A tryptophan on a helical stretch of the target, an NlpE N-terminal domain-containing protein from Spirosomataceae, lay at the centre of the site modelled for a 116-residue nanobody.

Target sequence: MVFALHTVGNMKETILIYVSILIAGGSLSGCSDVDPERAAVIIQRDYTMCGACGGWFVQIDSVQYRADVAAPYNKEFTPVWIRFKKDESDGLKVWGRWINITSIRNRE

Starting nanobody: QLQLVESGGGLVQAGGSLRLSCTASGSTLLMGWFRQGPGKEREFVAVIDVSDGITYYVDSVKGRFTISRDNAKNTLYLQMNSLKSEDTAVYYCAAVNVTSPTDDYWGKGTRVTVSS

Here is the predicted structure of the unmutated complex.
Amino acid sequence: MVFALHTVGNMKETILIYVSILIAGGSLSGCSDVDPERAAVIIQRDYTMCGACGGWFVQIDSVQYRADVAAPYNKEFTPVWIRFKKDESDGLKVWGRWINITSIRNRE
Amino acid sequence: QLQLVESGGGLVQAGGSLRLSCTASGSTLLMGWFRQGPGKEREFVAVIDVSDGITYYVDSVKGRFTISRDNAKNTLYLQMNSLKSEDTAVYYCAAVNVTSPTDDYWGKGTRVTVSS
Repeated sequence: MVFALHTVGNMKETILIYVSILIAGGSLSGCSDVDPERAAVIIQRDYTMCGACGGWFVQIDSVQYRADVAAPYNKEFTPVWIRFKKDESDGLKVWGRWINITSIRNRE
Repeated sequence: QLQLVESGGGLVQAGGSLRLSCTASGSTLLMGWFRQGPGKEREFVAVIDVSDGITYYVDSVKGRFTISRDNAKNTLYLQMNSLKSEDTAVYYCAAVNVTSPTDDYWGKGTRVTVSS
């Protein structure tokens, strides 16, 4: 819209400034309500039989968490981008370092 | 390997109080207490996250037991108030090691007997 008002003359520098501002503003607006993605690796399924066990191990930095991981991401050593919240609903979820994955996509 | 040494168990009358301690030999991510009553499976009692201090308790002890930690001494505590005969159990200190976060470590346990 503003772009259409700058059609003639020495507008190259002005357009670049406005476009940069608009792109930055638009990007910030689109991401402000959502936590940033974290780099993670889906490691392997946990077959351990205990109250805090199960699911898949998910490596984020130096810590392995547990999560339910759906297809197609439930494969060993799968790099992903995730968003998550720690599951603090009870002590076994805390003890097992369970997370609830709120978004997931392939990383590469 | 991470070692956990519990103390503070004993015989106490119903309505009484007891404080358990557990000293860890290394850095931990989570520490907690579990217990096993006669003829029963081991059950969760309480947990504390070492990094942010968030705690959780099983409903049967909520309001009576308090888990806490002294970071300088690397020592976990369980303050048990208003004890009931149902609290009779071997209490186990447990931890998750910072260097091996997928492995749980267990103390040998300390016996608590609540008499009526």

All structures and effects on binding were computed, not measured. Residues were numbered sequentially along each chain, without an antibody numbering scheme.

At the start, binder residues L30, F34, V47, A94, V96 and D104 surrounded this tryptophan, target W95. Binder F44 rested on target G91 and L92, and binder D52 sat near the like-charged target E88. Each trial changed the incumbent, the best binder up to that point.

Trial 1 made A95->D at an alanine that only grazed target W95. Predicted affinity fell relative to the incumbent. The variant could not be placed reliably on the target, possibly because a charge was poorly tolerated between the binder's nonpolar A94 and V96.

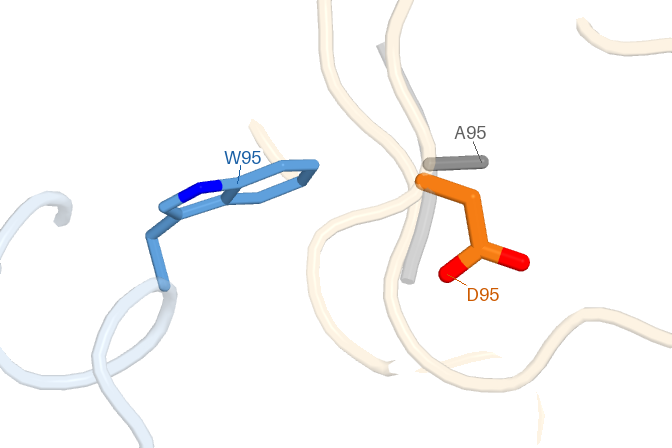
A95->D near target W95, with the variant laid onto the earlier pose (old side chain gray, new one orange, target residues blue). Only one of the repeated predictions is pictured each time, with dashes for its possible hydrogen bonds; the description keeps to bonds found in a majority of the models.

Trial 2 combined V47->Y and V96->M. Both valines had contacted target W95, and V47 also met target V94. The changes seemed to hurt modelled binding, and no dependable pose emerged. Either larger side chain may have crowded the tryptophan.

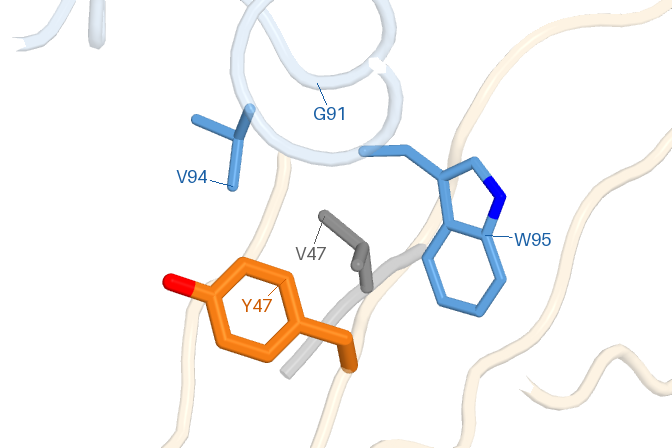
V47->Y with target G91, V94 and W95.

Trial 3 introduced M31->I, P101->E and D104->Y. M31 had brushed target W95, P101 had made a backbone hydrogen bond to target R97, and D104 had lain against W95 and hydrogen-bonded to it. The set weakened predicted affinity. The binder's placement became uncertain, and no single change could be blamed.

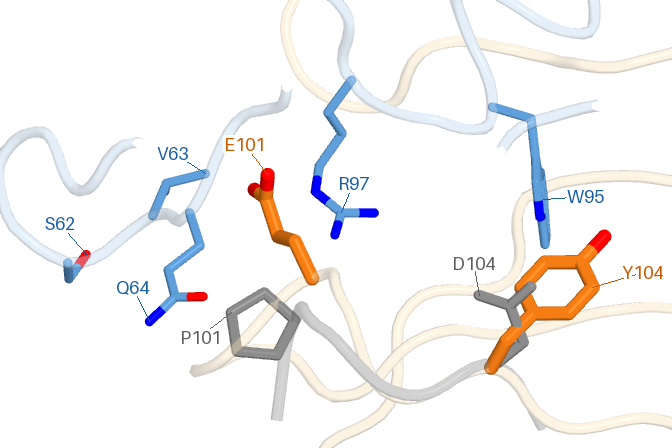
D104->Y and P101->E, laid onto the earlier pose, with target S62, V63, Q64, W95 and R97.

Trial 4 paired L30->K with Y56->P. The leucine had rested on target V94 and W95, and the tyrosine on target D90 and G91. When these changes were introduced, computed binding weakened and the pose was left unresolved. Lysine may have suited the nonpolar patch poorly, or proline may have distorted the binder's backbone.

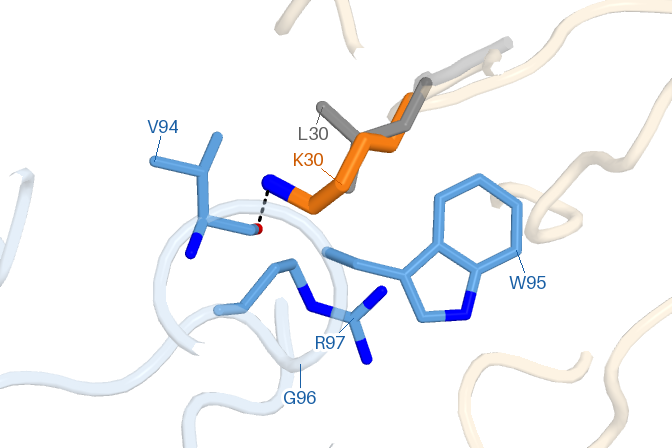
L30->K with target V94, W95, G96 and R97.

Trial 5 made V47->Y, Y56->D and D104->V, at residues that together had covered target D90, G91, V94 and W95. The binder was now predicted to bind less readily, and it had no trustworthy pose. Crowding by tyrosine, repulsion between the new aspartate and target D90, and loss of the hydrogen bond to W95 were all plausible causes.

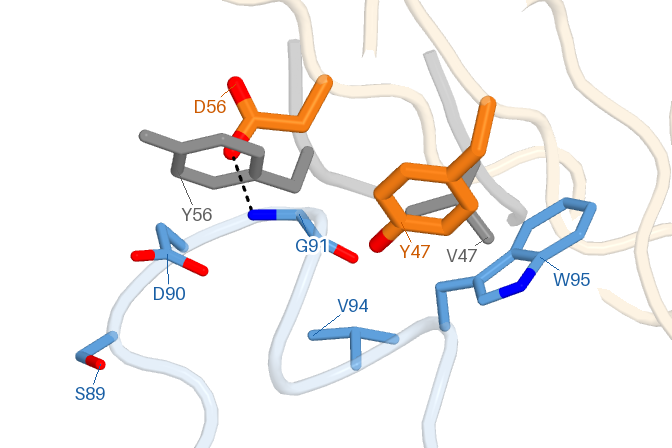
V47->Y and Y56->D with target S89, D90, G91, V94 and W95.

Trial 6 made I54->K, where the isoleucine had scarcely reached target E88. Predicted affinity rose sharply, and the variant became the incumbent. K54 formed a salt bridge with E88, although binder T102 lost its contact with target F57. The long, positive side chain probably supplied a countercharge where binder D52 and target E88 had brought two acids together.

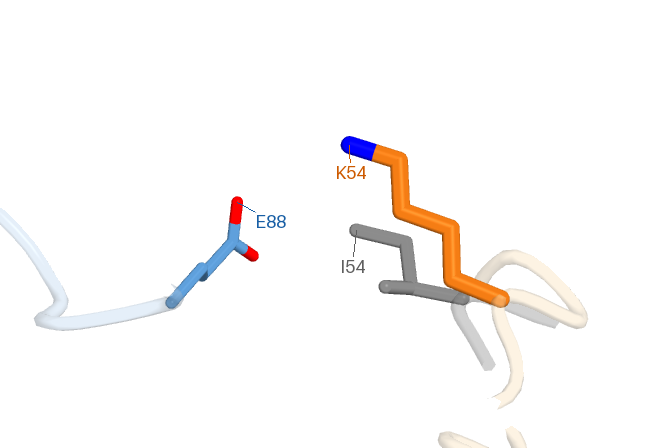
I54->K with target E88.

Trial 7 tested T99->D at a threonine in marginal contact with target S62. The change seemed to do essentially nothing to predicted binding and was not kept. D99 found no lasting partner, and binder P101 lost a contact with target Q64. Position 99 appeared too peripheral to matter much.

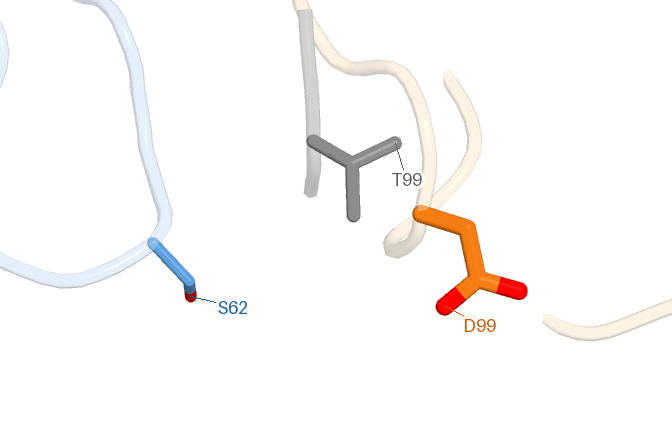
T99->D with target S62.

Trial 8 combined L30->K, G32->D and P101->G. L30 had lain against target V94, W95 and R97, G32 had skimmed W95, and P101 had met target F57 and Q64. The combination greatly weakened computed affinity and gave no reliable pose. New charges beside the tryptophan were a likely cause, though removing proline may also have loosened its loop.

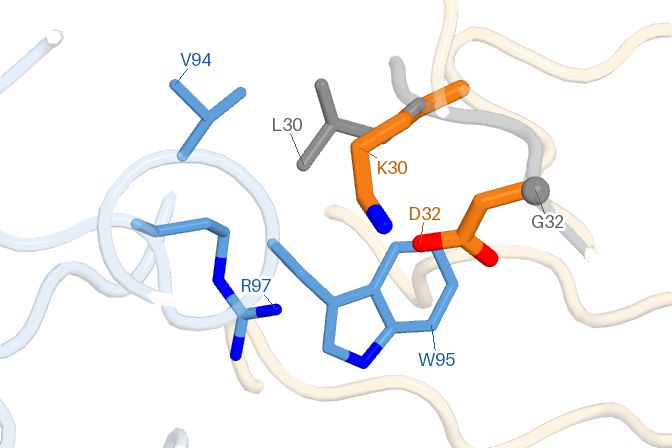
L30->K and G32->D, laid onto the earlier pose, with target V94, W95 and R97.

Trial 9 made Y56->E, S100->R and P101->L. Y56 had covered target G91 and V94, S100 had grazed target Q64, and P101 had contacted target F57 and Q64. With these changes, predicted binding weakened. E56 retained only V94 and R100 had no stable partner, while L101 kept the proline's contacts and added target Y65, R66 and R97. That wider reach may have failed to offset the loss of the aromatic ring.

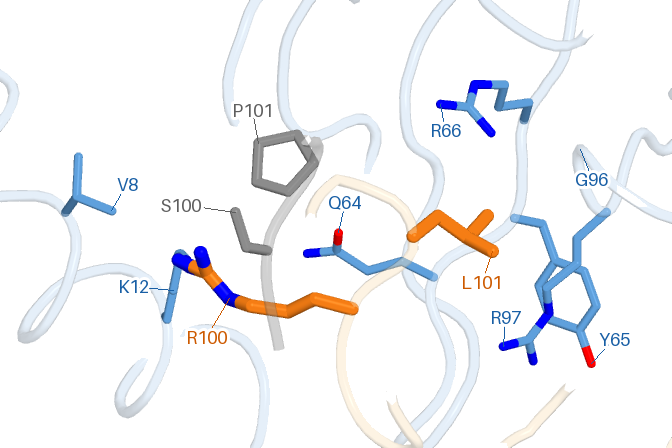
P101->L and S100->R, with the old binder laid onto the new pose, near target residues including Q64, Y65, R66 and R97.

Trial 10 introduced L29->D, V96->K and T99->D. L29 had contacted target V63, V96 had met target W95 and R97, and T99 had brushed target S62. The binder was now expected to bind more readily, and all three changes were carried forward.

D29 formed a salt bridge with target R97. K96 kept the valine's contacts and hydrogen-bonded to the backbone of target W95, despite lying near the positive target R66 and R97. D99 remained unengaged and had been neutral alone, so the gain probably came from D29, K96 or both.

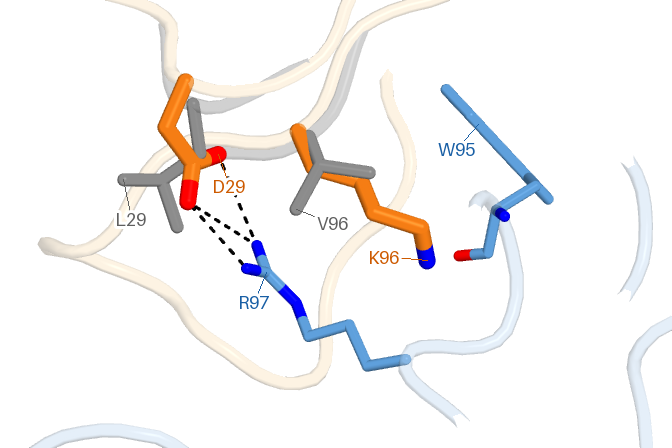
V96->K and L29->D with target W95 and R97, the old binder laid onto the new pose.

Trial 11 made D29->L, K96->T and D99->T, replacing the aspartate paired with target R97, the lysine bonded to target W95 and the unengaged aspartate. Predicted affinity fell. L29 leaned on R97, while T96 contacted W95 and hydrogen-bonded to R97. Binder V98 and P101 gained contacts with target V63 and F57, respectively, but binder V47 and Y56 left target G91. The new contacts apparently did not replace the salt bridge and backbone bond.

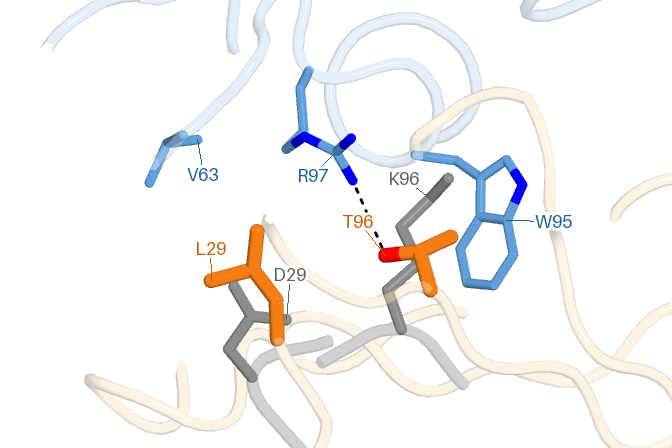
K96->T and D29->L with target V63, W95 and R97.

Trial 12 tested G32->N at a glycine that lightly touched target W95. The change seemed to hurt modelled binding severely. N32 pressed against W95, but binder V47 and D104 lost contact with it. Binder L30 also left target R97, while binder V98 gained target V63. The added side chain probably took up space that the tryptophan needed.

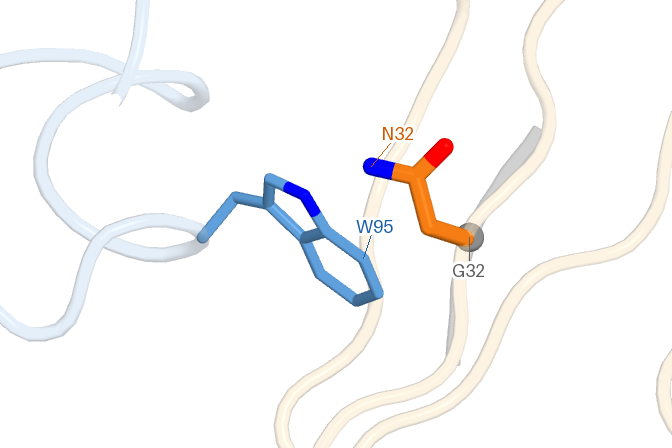
G32->N with target W95.

Trial 13 paired N97->I with S100->D. N97 had just reached target R97, and S100 had no persistent contact. The pair left predicted affinity about as it was, and the incumbent stayed. I97 and D100 were as little engaged as their predecessors, which probably explained the tolerance, although binder L30 lost contact with target R97.

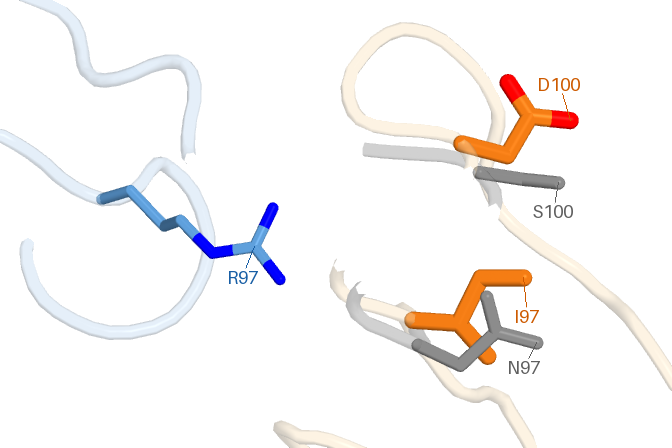
N97->I and S100->D with target R97.

Trial 14 made S27->T and D104->G. S27 had no regular partner, while D104 still lay against target W95, though without its original hydrogen bond. When these changes were introduced, predicted binding improved, and both entered the incumbent. Neither new residue held a contact with the target, and binder V47 lost its contact with W95. The contacts did not explain the gain, and neither change was tested alone.

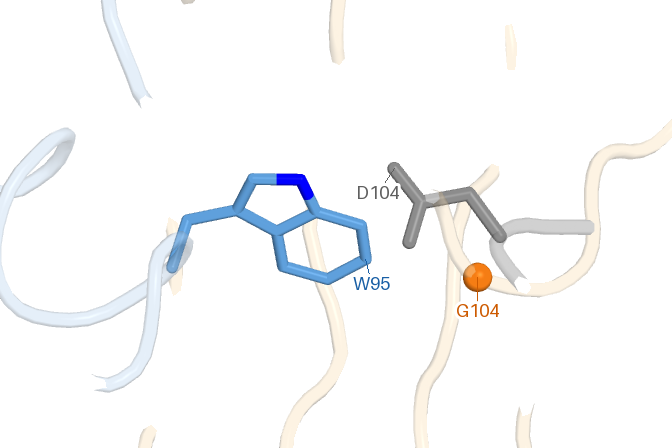
D104->G with target W95.

Trial 15 made A95->I at the alanine bordering target W95. The binder was now predicted to bind far less readily. I95 still only skimmed the tryptophan, but binder V47 shifted from target V94 to W95, binder T102 left target F57, and binder D103 gained a salt bridge with target R66. Together with the aspartate result, this suggested that position 95 needed a small side chain to preserve the binder's local shape.

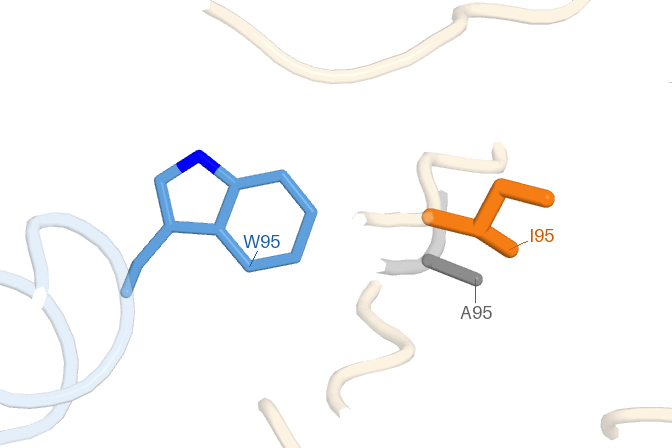
A95->I with target W95.

Trial 16 combined D29->A, N97->L and T102->R. D29 had held target R97 by a salt bridge and N97 had held it by a backbone hydrogen bond, while T102 had rested on target F57. Computed affinity fell steeply.

A29 hardly reached R97 and binder L30 lost it, but L97 preserved the backbone bond. R102 kept F57 and hydrogen-bonded to target Q44, while binder V47 and P101 also gained contacts. Loss of the salt bridge was a likely cause, though it was not isolated.

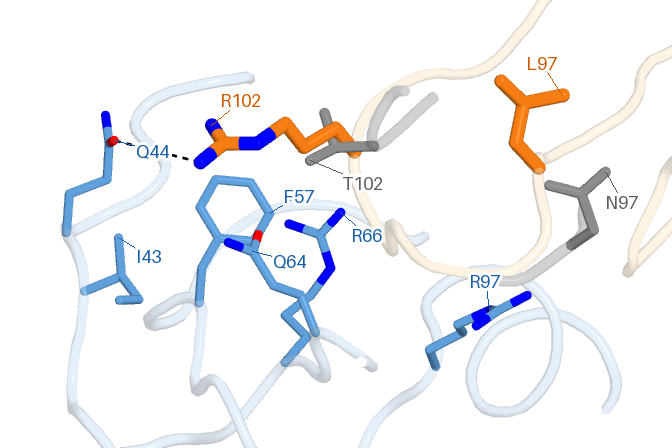
T102->R and N97->L with target residues including Q44, F57 and R97.

Trial 17 paired K96->M with T102->S. K96 had lain along target W95 and R97 and bonded to the W95 backbone, and T102 had contacted target F57. The changes seemed to hurt predicted binding greatly.

M96 kept only nonpolar contact with W95, S102 merely brushed target R66, and the salt bridge from binder D29 to target R97 disappeared. Binder V47 regained W95, and binder V98 gained contact with R97 and a backbone hydrogen bond to target Q64. Lysine may have helped organize this region despite the nearby positive charges, but the serine could have shared the blame.

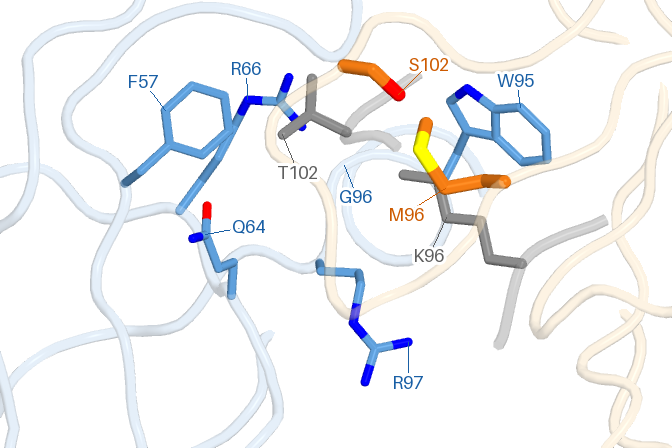
K96->M and T102->S with target F57, Q64, R66, W95, G96 and R97.

The best design overall came from trial 14 and carried S27->T, L29->D, I54->K, V96->K, T99->D and D104->G. Its predicted binding was far better than that of the start, and its interface was modelled with moderate confidence.

Final nanobody: QLQLVESGGGLVQAGGSLRLSCTASGTTDLMGWFRQGPGKEREFVAVIDVSDGKTYYVDSVKGRFTISRDNAKNTLYLQMNSLKSEDTAVYYCAAKNVDSPTDGYWGKGTRVTVSS

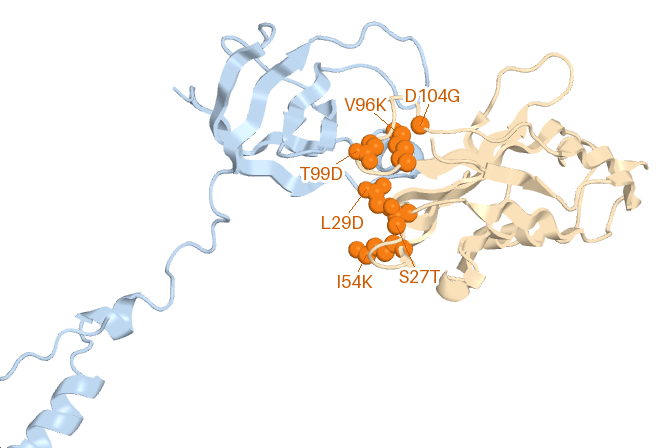
The final complex, with the target pale blue, the binder pale orange and side chains that differ from the start as orange spheres.

The predictions favored a largely nonpolar cradle for target W95 and its helix, built from binder L30, F34, F44, V47, Y56 and A94, with T102 resting on target F57. They also favored complementary charges around it: lysine at binder position 54 for target E88, the only gain traced to a single change, and aspartate at 29 for target R97. Lysine at 96 offered both a hydrocarbon stem for packing and a hydrogen bond to the W95 backbone. Binder positions 97, 99 and 100 appeared more tolerant, and glycine was acceptable at 104.

The clearest changes to avoid were larger side chains at binder G32 and A95. Combinations that put a charge at 30, enlarged 47, removed the ring at 56, or gave up D29 or K96 were also disfavored. Extra contacts elsewhere did not rescue predicted binding when the fit around target W95 or the salt bridge to target R97 was disturbed.